Substitutions in a minibinder against an ArsR-type domain

The target was an HTH arsR-type domain-containing protein from Actinomycetes.

Target sequence: MAATQQYVYPDRDEIRIEAVLAALADPVRLDMVRQLADAGSEISCSGFDVAVTKSTLTHHLRTLREAGIIMGRQQGTARYNSLRRNDLDELFPGLLQGVLAARR

Starting binder sequence: SKKVKKLEQEINDYEFVLIDYDQELKKLDKAEKKSGGKDPKIKQKKKDVKREKKVAKRKMKKVEKKLKKAEKAEAQ

Computed backbone of the complex, before any changes:
């Protein structure tokens, strides 16, 4: 039972708009979301191009994960991250597209 | 509970951070051997990584204490 709970994310119906907006209101986290969108696939934790320590990066990933923006997948000693794009697009039409198009 | 599960996930996150630091130290050890042990930039980088790893260990121990407190409170 407990062995299957590697990541804690909100279920689709637990995702709240204010939590999503709060998680995106950070320049590093916004940049990480852009990198995921540009990749179009999952990115390992070390695959993010950000100038922060590994412990700070992990905190950012946890913030995004708990808000429902990304999901994680563990494989051996590696962790991979991907956008919950379908969920976000269905729950909040246009939101992610607008965020990704912003340049300021 | 959600609180306990979140703390367990945070500890798991730190465990992977520590693994990543160890892998980086292994890469730096290899690079140091290639340079004949003379490159002060590699020596300084190893020092910085070890410092960051120590900070991550301290943060993880703090979360472990929070987890134990949360488990006791929910068992009451």
């Amino acid at each position: 039972m407990a062995a299957t709970q590697q990541y804690v994310y909100p279920d689709r119906d637990e995702i709240r708009i204010e939590a999503v907006l709060a998680a995106l209101a950070d320049p590093v986290r916004l940049d990480m979301v852009r990198q995921l969108a540009d990749a179009g696939s999952e990115i390992s934790c070390s695959g993010f191009d950000v100038a922060v320590t590994k412990s700070t990066l992990t905190h950012h990933l946890r913030t995004l994960r708990e808000a429902g923006i990304i999901m994680g997948r563990q494989q051996g000693t590696a962790r991979y991250n991907s956008l919950r794009r379908n969920d976000l697009d269905e729950l909040f039409p246009g939101l992610l597209q607008g965020v990704l198009a912003a340049r300021r | 509970s959600k609180k306990v599960k979140k703390l367990e996930q945070e500890i798991n996150d730190y465990e992977f951070v520590l693994i990543d630091y160890d892998q980086e130290l292994k890469k730096l050890d290899k690079a140091e051997k290639k340079s004949g042990g003379k490159d002060p930039k590699i020596k300084q980088k190893k020092k910085d990584v070890k410092r960051e790893k120590k900070v991550a260990k301290r943060k993880m121990k703090k979360v472990e204490k929070k987890l134990k407190k949360a488990e006791k409170a929910e068992a009451q």

All structures and effects on binding described here were computed, and none has been tested by experiment.

The first candidate combined Val17→Glu and Asp20→Asn in the binder's first helix, and it greatly underperformed the starting design in silico. Val17 had rested against target Lys54, Ser55 and Thr58, and Asp20 against Lys54. The candidate gave no reliable pose. Forcing a charge into valine's snug site may have been costly, as may removing one beside a lysine. The starting design remained the incumbent.

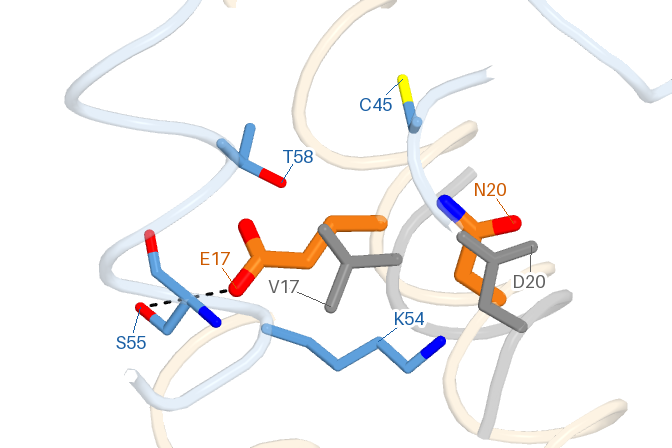
Val17→Glu and Asp20→Asn with target Lys54, Ser55 and Thr58, showing old side chains in gray, new ones in orange and target residues in blue. Here and below, any dashes link polar atoms that lie close in one sampled model; the description keeps to bonds found in a majority of the models.

Lys2→Arg with Asp13→His, both in the first helix, underperformed in silico. Lys2 had formed a salt bridge with target Glu14, while Asp13 had lain against Thr58 and paired with Arg65 and Arg79. The new binding geometry was uncertain. Arginine preserves the charge at position 2, so the likelier liability was histidine, which offers the target's arginines no negative charge.

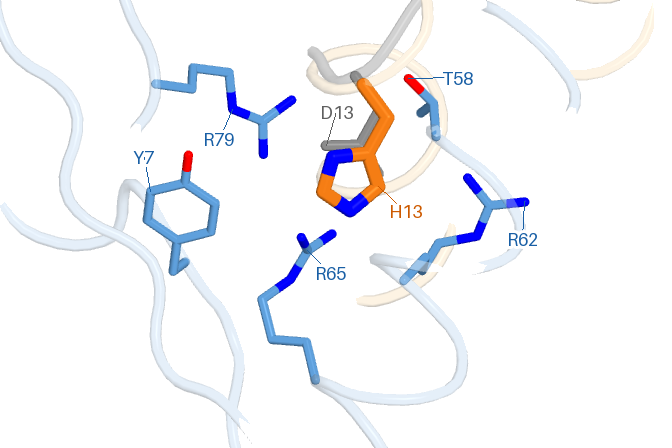
Asp13→His laid onto the earlier design's pose, with target Thr58, Arg62, Arg65 and Arg79.

Phe16→Leu and Tyr21→Phe together underperformed by a wide margin. On the first helix, Phe16 had covered target strand residues Gln74 and Arg79 and loop residue Thr77, and Tyr21 had leaned on Lys54. The model could not place this candidate with confidence. Leucine lacks a flat ring to lay against an arginine, which may have mattered, although the loss of the tyrosine hydroxyl could also have contributed.

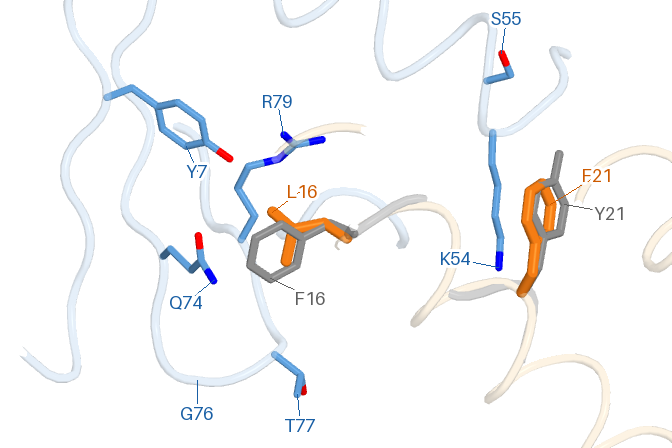
Phe16→Leu and Tyr21→Phe with target Lys54, Gln74, Thr77 and Arg79.

A candidate bearing Lys5→Asp in the first helix and Glu52→Thr in the second also underperformed. Lys5 had only grazed target Val8, and Glu52 had sat against loop residue Thr53. No dependable pose emerged. These modest contacts explained little, though both new residues favor helices less than those they replaced.

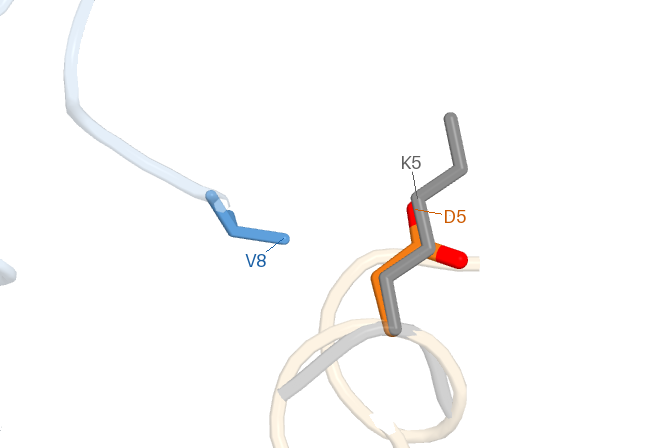
Lys5→Asp laid onto the earlier design's pose, with target Val8.

Val17→Ile with Asp20→Asn substantially underperformed the incumbent. The original contacts, Val17 with target Lys54, Ser55 and Thr58 and Asp20 with Lys54, gave way to an unresolved pose. Isoleucine retains valine's hydrophobicity but adds bulk. Either the site tolerated little besides valine, or Asn20, shared with the first candidate, was harmful in both.

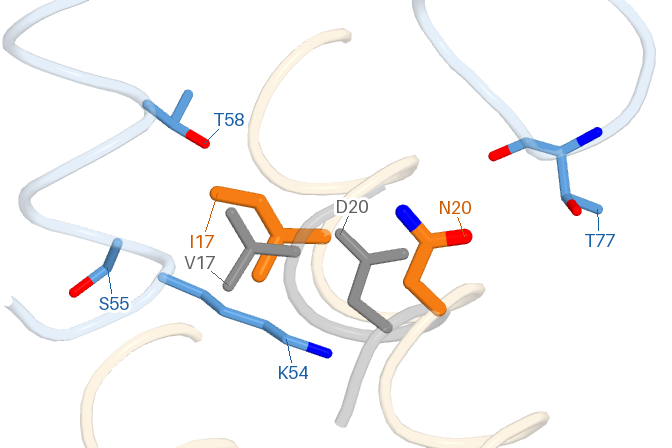
Val17→Ile and Asp20→Asn with target Lys54, Ser55, Thr58 and Thr77.

With Tyr14→Trp and Asp20→Tyr, the binder underperformed in silico. Tyr14, in the first helix, had brushed target Ser55, and Asp20 had met Lys54. Enlarging both side chains may have crowded this stretch of target helix, but the placement was too uncertain to show it.

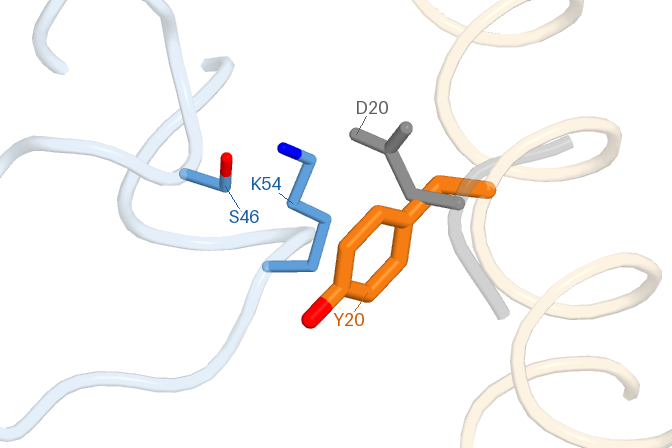
Asp20→Tyr with target Ser46 and Lys54.

Lys6→Arg in the first helix and Val55→Glu in the second outperformed the starting design in silico. Position 6 exchanged a faint contact with target Glu66 for an equally faint one with Val8, and position 55 made no sustained contact in either form. The contacts did not explain the gain, although glutamate suits a helix better than valine and may have steadied the binder. This candidate became the incumbent.

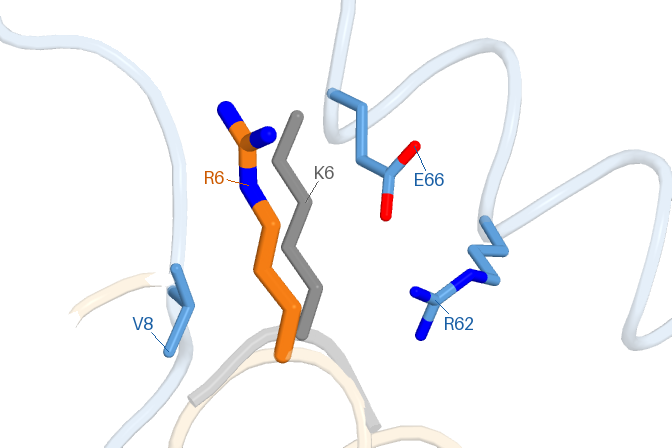
Lys6→Arg with target Val8, Arg62 and Glu66.

The pair Gln9→Tyr and Asp13→Tyr underperformed heavily. Binder Gln9, in the first helix, had lain against target loop residue Tyr7, and Asp13 had touched Thr58 while bridging Arg65 and Arg79. No trustworthy pose was found. As with histidine, a ring at position 13 removed the countercharge to those arginines, a plausible cause of the decline.

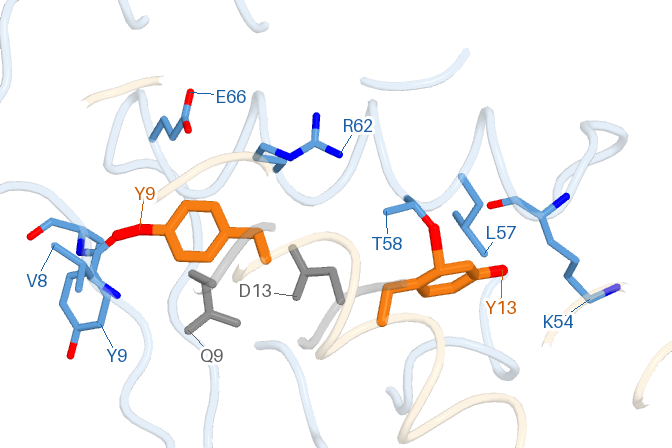
Asp13→Tyr and Gln9→Tyr with target Val8, Tyr9, Thr58, Arg62 and Glu66.

Arg6→Ala with Asp13→Phe likewise underperformed by a large margin. Arg6 had barely reached target Val8, whereas Asp13 had held the salt bridges to Arg65 and Arg79. The candidate could not be positioned reliably. The recurring loss of aspartate pointed toward position 13, though alanine might also have undone any benefit from Arg6.

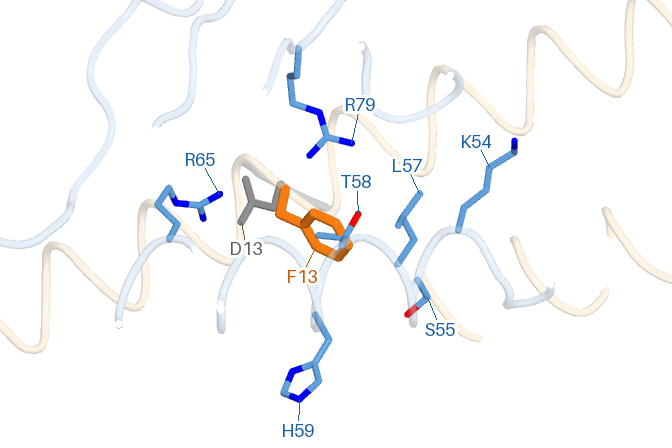
Asp13→Phe laid onto the earlier design's pose, with target Thr58, Arg65 and Arg79.

Introducing Phe16→Trp and Asp20→Gln produced a candidate that outperformed the incumbent. Where phenylalanine had touched target Gln74, Thr77 and Arg79, tryptophan packed against Cys45, Thr58 and Arg79 and hydrogen-bonded to the Thr77 backbone. Gln20 kept the Lys54 contact and also bonded to that backbone. Elsewhere, binder Asn12 gained a hydrogen bond to Arg79, and Ile19 and Gln23 engaged Thr77, while Asp13 lost contact with Thr58.

Both new side chains have donor groups and longer reach than their predecessors, which probably helped them secure the target loop. Their separate contributions were unknown, and both were carried forward in the new incumbent.

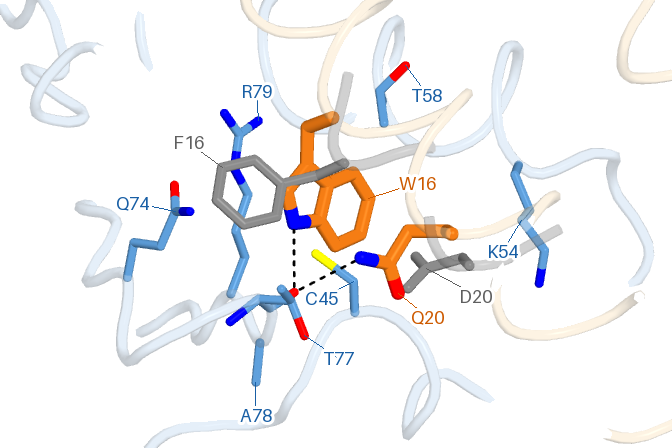
Phe16→Trp and Asp20→Gln with target Cys45, Lys54, Thr58, Thr77 and Arg79.

Ile11→Val and Tyr21→Thr, both in the first helix, strongly underperformed in silico. Position 11 had no persistent target contact before or after, but Thr21 lost the tyrosine's contact with target Lys54. The pose shifted, separating binder Asp13 from Arg65 and Val17 from Thr58. A small polar residue at 21 may have given too little support, or the smaller residue at 11 may have loosened the binder's own packing.

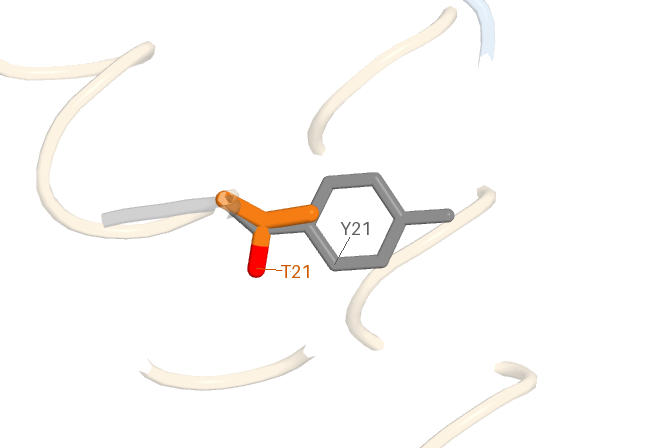
Tyr21→Thr, with the old binder laid onto the new pose and no target residue close enough to draw.

Tyr21→Ile, accompanied by Val63→Ala in the second helix, outperformed the incumbent and replaced it. Ile21 only skimmed target Lys54, and position 63 stayed clear of the target. Binder Asp13 regained Thr58, and Tyr14 settled against Ser55 and Thr58. Meanwhile, Trp16 lost Thr58, Ile19 lost Thr77, and Gln23 gave up its hydrogen bond to Thr77. The benefit therefore seemed indirect, perhaps from a reseated first helix or from alanine's preference for helices.

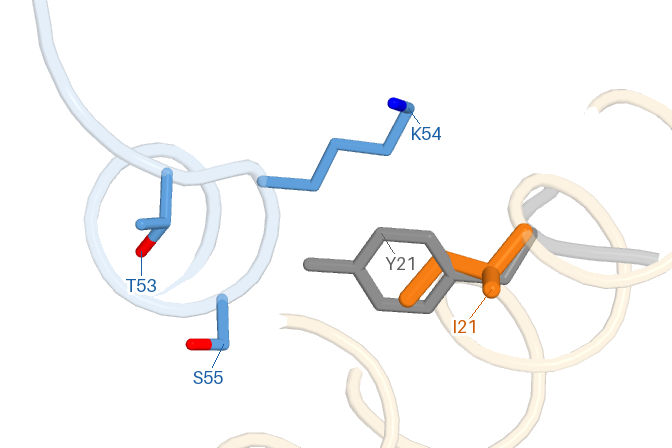
Tyr21→Ile with target Thr53, Lys54 and Ser55.

The first-helix substitutions Asn12→Leu and Gln23→Met markedly underperformed. Asn12 had hydrogen-bonded to target Gln5 and Arg79, whereas leucine merely rested on Gln5 and bonded to Arg79 through its own backbone. Met23 lost glutamine's marginal contact with Thr77, and binder Tyr14 left Thr58. Removing an amide from between polar partners was the more evident cost.

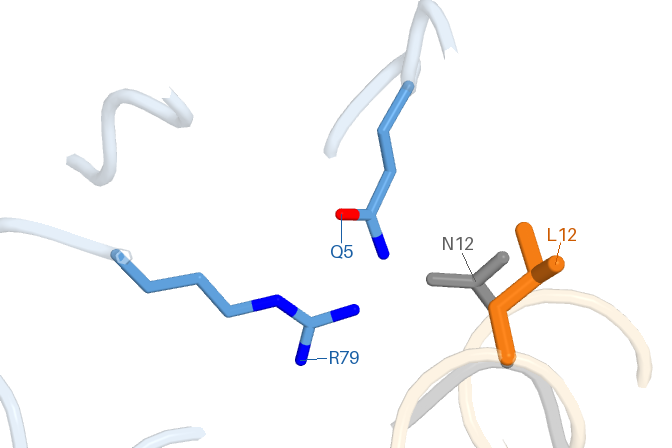
Asn12→Leu with target Gln5 and Arg79.

When Asn12→Leu was paired with Lys59→Val in the second helix, the candidate again greatly underperformed. Leu12 behaved as before, and Val59 lost lysine's hydrogen bonds to target Ser55 and Thr56. Binder Tyr14 moved from Thr58 to target His59, and Trp16 regained Thr58, but Asp13 lost a salt bridge it had by then formed with Arg62, and Val17 left Ser55. The repeated decline strengthened the case for asparagine at 12, although valine's inability to reach the target's hydroxyls may have added to it.

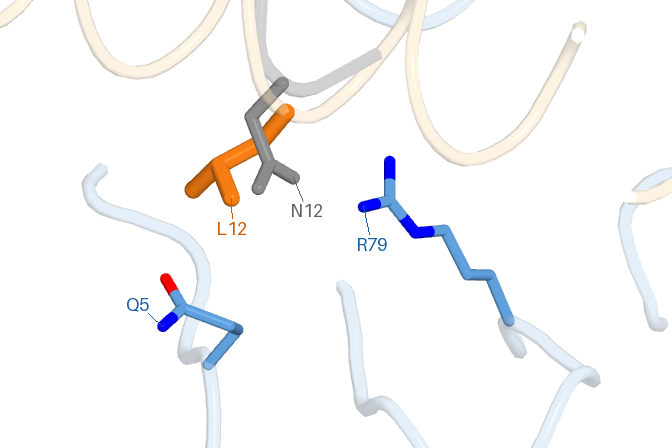
Asn12→Leu with target Gln5 and Arg79.

Gln9→Ser with Glu24→Asp, which shortened two first-helix side chains, underperformed in silico. Serine replaced packing against target Tyr7 with glancing contacts to Gln6, Tyr7, Val8 and Arg65. Asp24 preserved the salt bridge to Lys54, while binder Arg6 lost the contact it had acquired with Glu66. Looser packing near the binder's N-terminus was a plausible explanation.

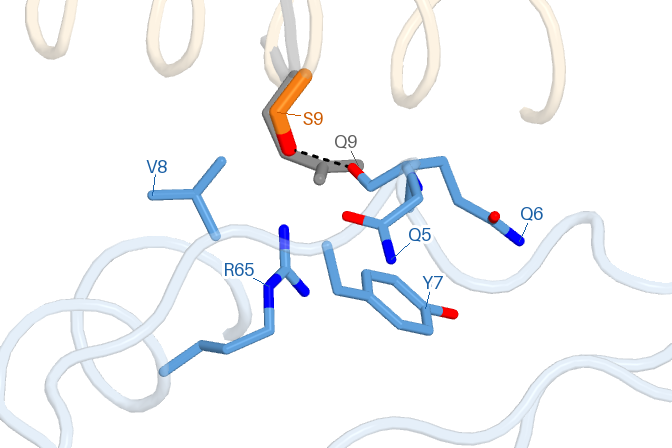
Gln9→Ser with target Gln5, Gln6, Tyr7, Val8 and Arg65.

Asp13→Tyr and Lys59→Tyr yielded a candidate that severely underperformed. In the incumbent, Asp13 had touched target Thr58 and paired with Arg62, Arg65 and Arg79, and Lys59 had bonded to Ser55 and Thr56. The model settled on no convincing arrangement, consistent with the loss of polar anchors on both binder helices.

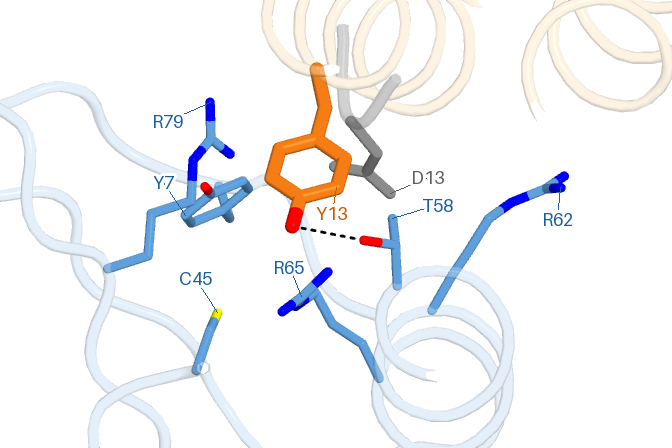
Asp13→Tyr with target Thr58, Arg62, Arg65 and Arg79.

Asp13→Glu with Glu24→Gln underperformed the incumbent by a wide margin. Glu13 retained target Thr58, Arg62 and Arg65 but lost Arg79, and Gln24 made a hydrogen bond to Lys54 in place of a salt bridge. Binder Tyr14 and Val17 both left Thr58, and Gln20 lost its bond to the Thr77 backbone. Charge alone may thus have been insufficient at 13, with aspartate's short reach also mattering, although neutralizing position 24 could share the responsibility.

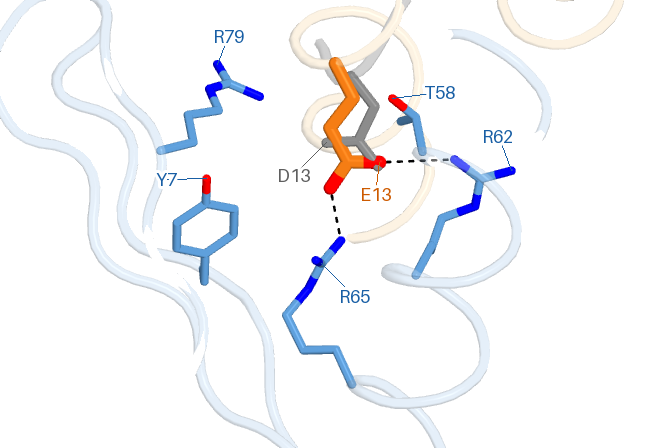
Asp13→Glu with target Thr58, Arg62, Arg65 and Arg79.

The best design overall carried Lys6→Arg, Phe16→Trp, Asp20→Gln, Tyr21→Ile, Val55→Glu and Val63→Ala. It greatly outperformed the starting design in silico and had a confidently predicted interface.

Final binder sequence: SKKVKRLEQEINDYEWVLIQIDQELKKLDKAEKKSGGKDPKIKQKKKDVKREKKEAKRKMKKAEKKLKKAEKAEAQ

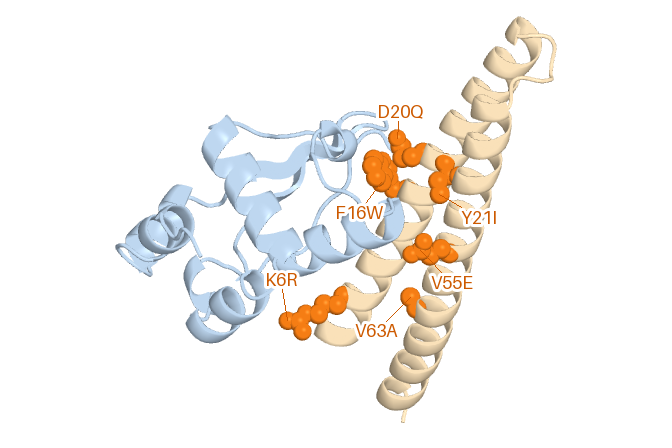
The whole final complex, with the target in pale blue, the binder in pale orange and side chains that differ from the start as orange spheres.

Because substitutions came in pairs, the preferences at single positions remained inferences. The predictions favored a first helix with a short acidic residue, Asp13, among target Arg62, Arg65 and Arg79, supported by Glu10 against Arg62. They favored an amide at binder position 12 for target Gln5 and Arg79, and a large aromatic donor at 16 with a long amide at 20 for the Thr77 backbone. Compact Val17 and aromatic Tyr14 covered the target helix around Ser55 and Thr58.

Around this center, binder Glu24 and Glu52 supplied negative charge to target Lys54, and Lys59 reached Ser55 and Thr56. Binder Lys2, Arg6 and Gln9 met target Glu14, Glu66 and Tyr7, respectively, while isoleucine was accommodated at 21. The predictions disfavored candidates that replaced Asp13, even with glutamate, or Val17, even with isoleucine. They also argued against leucine at 12 or 16, asparagine or tyrosine at 20, threonine at 21, and the removal of Gln9 or Lys59.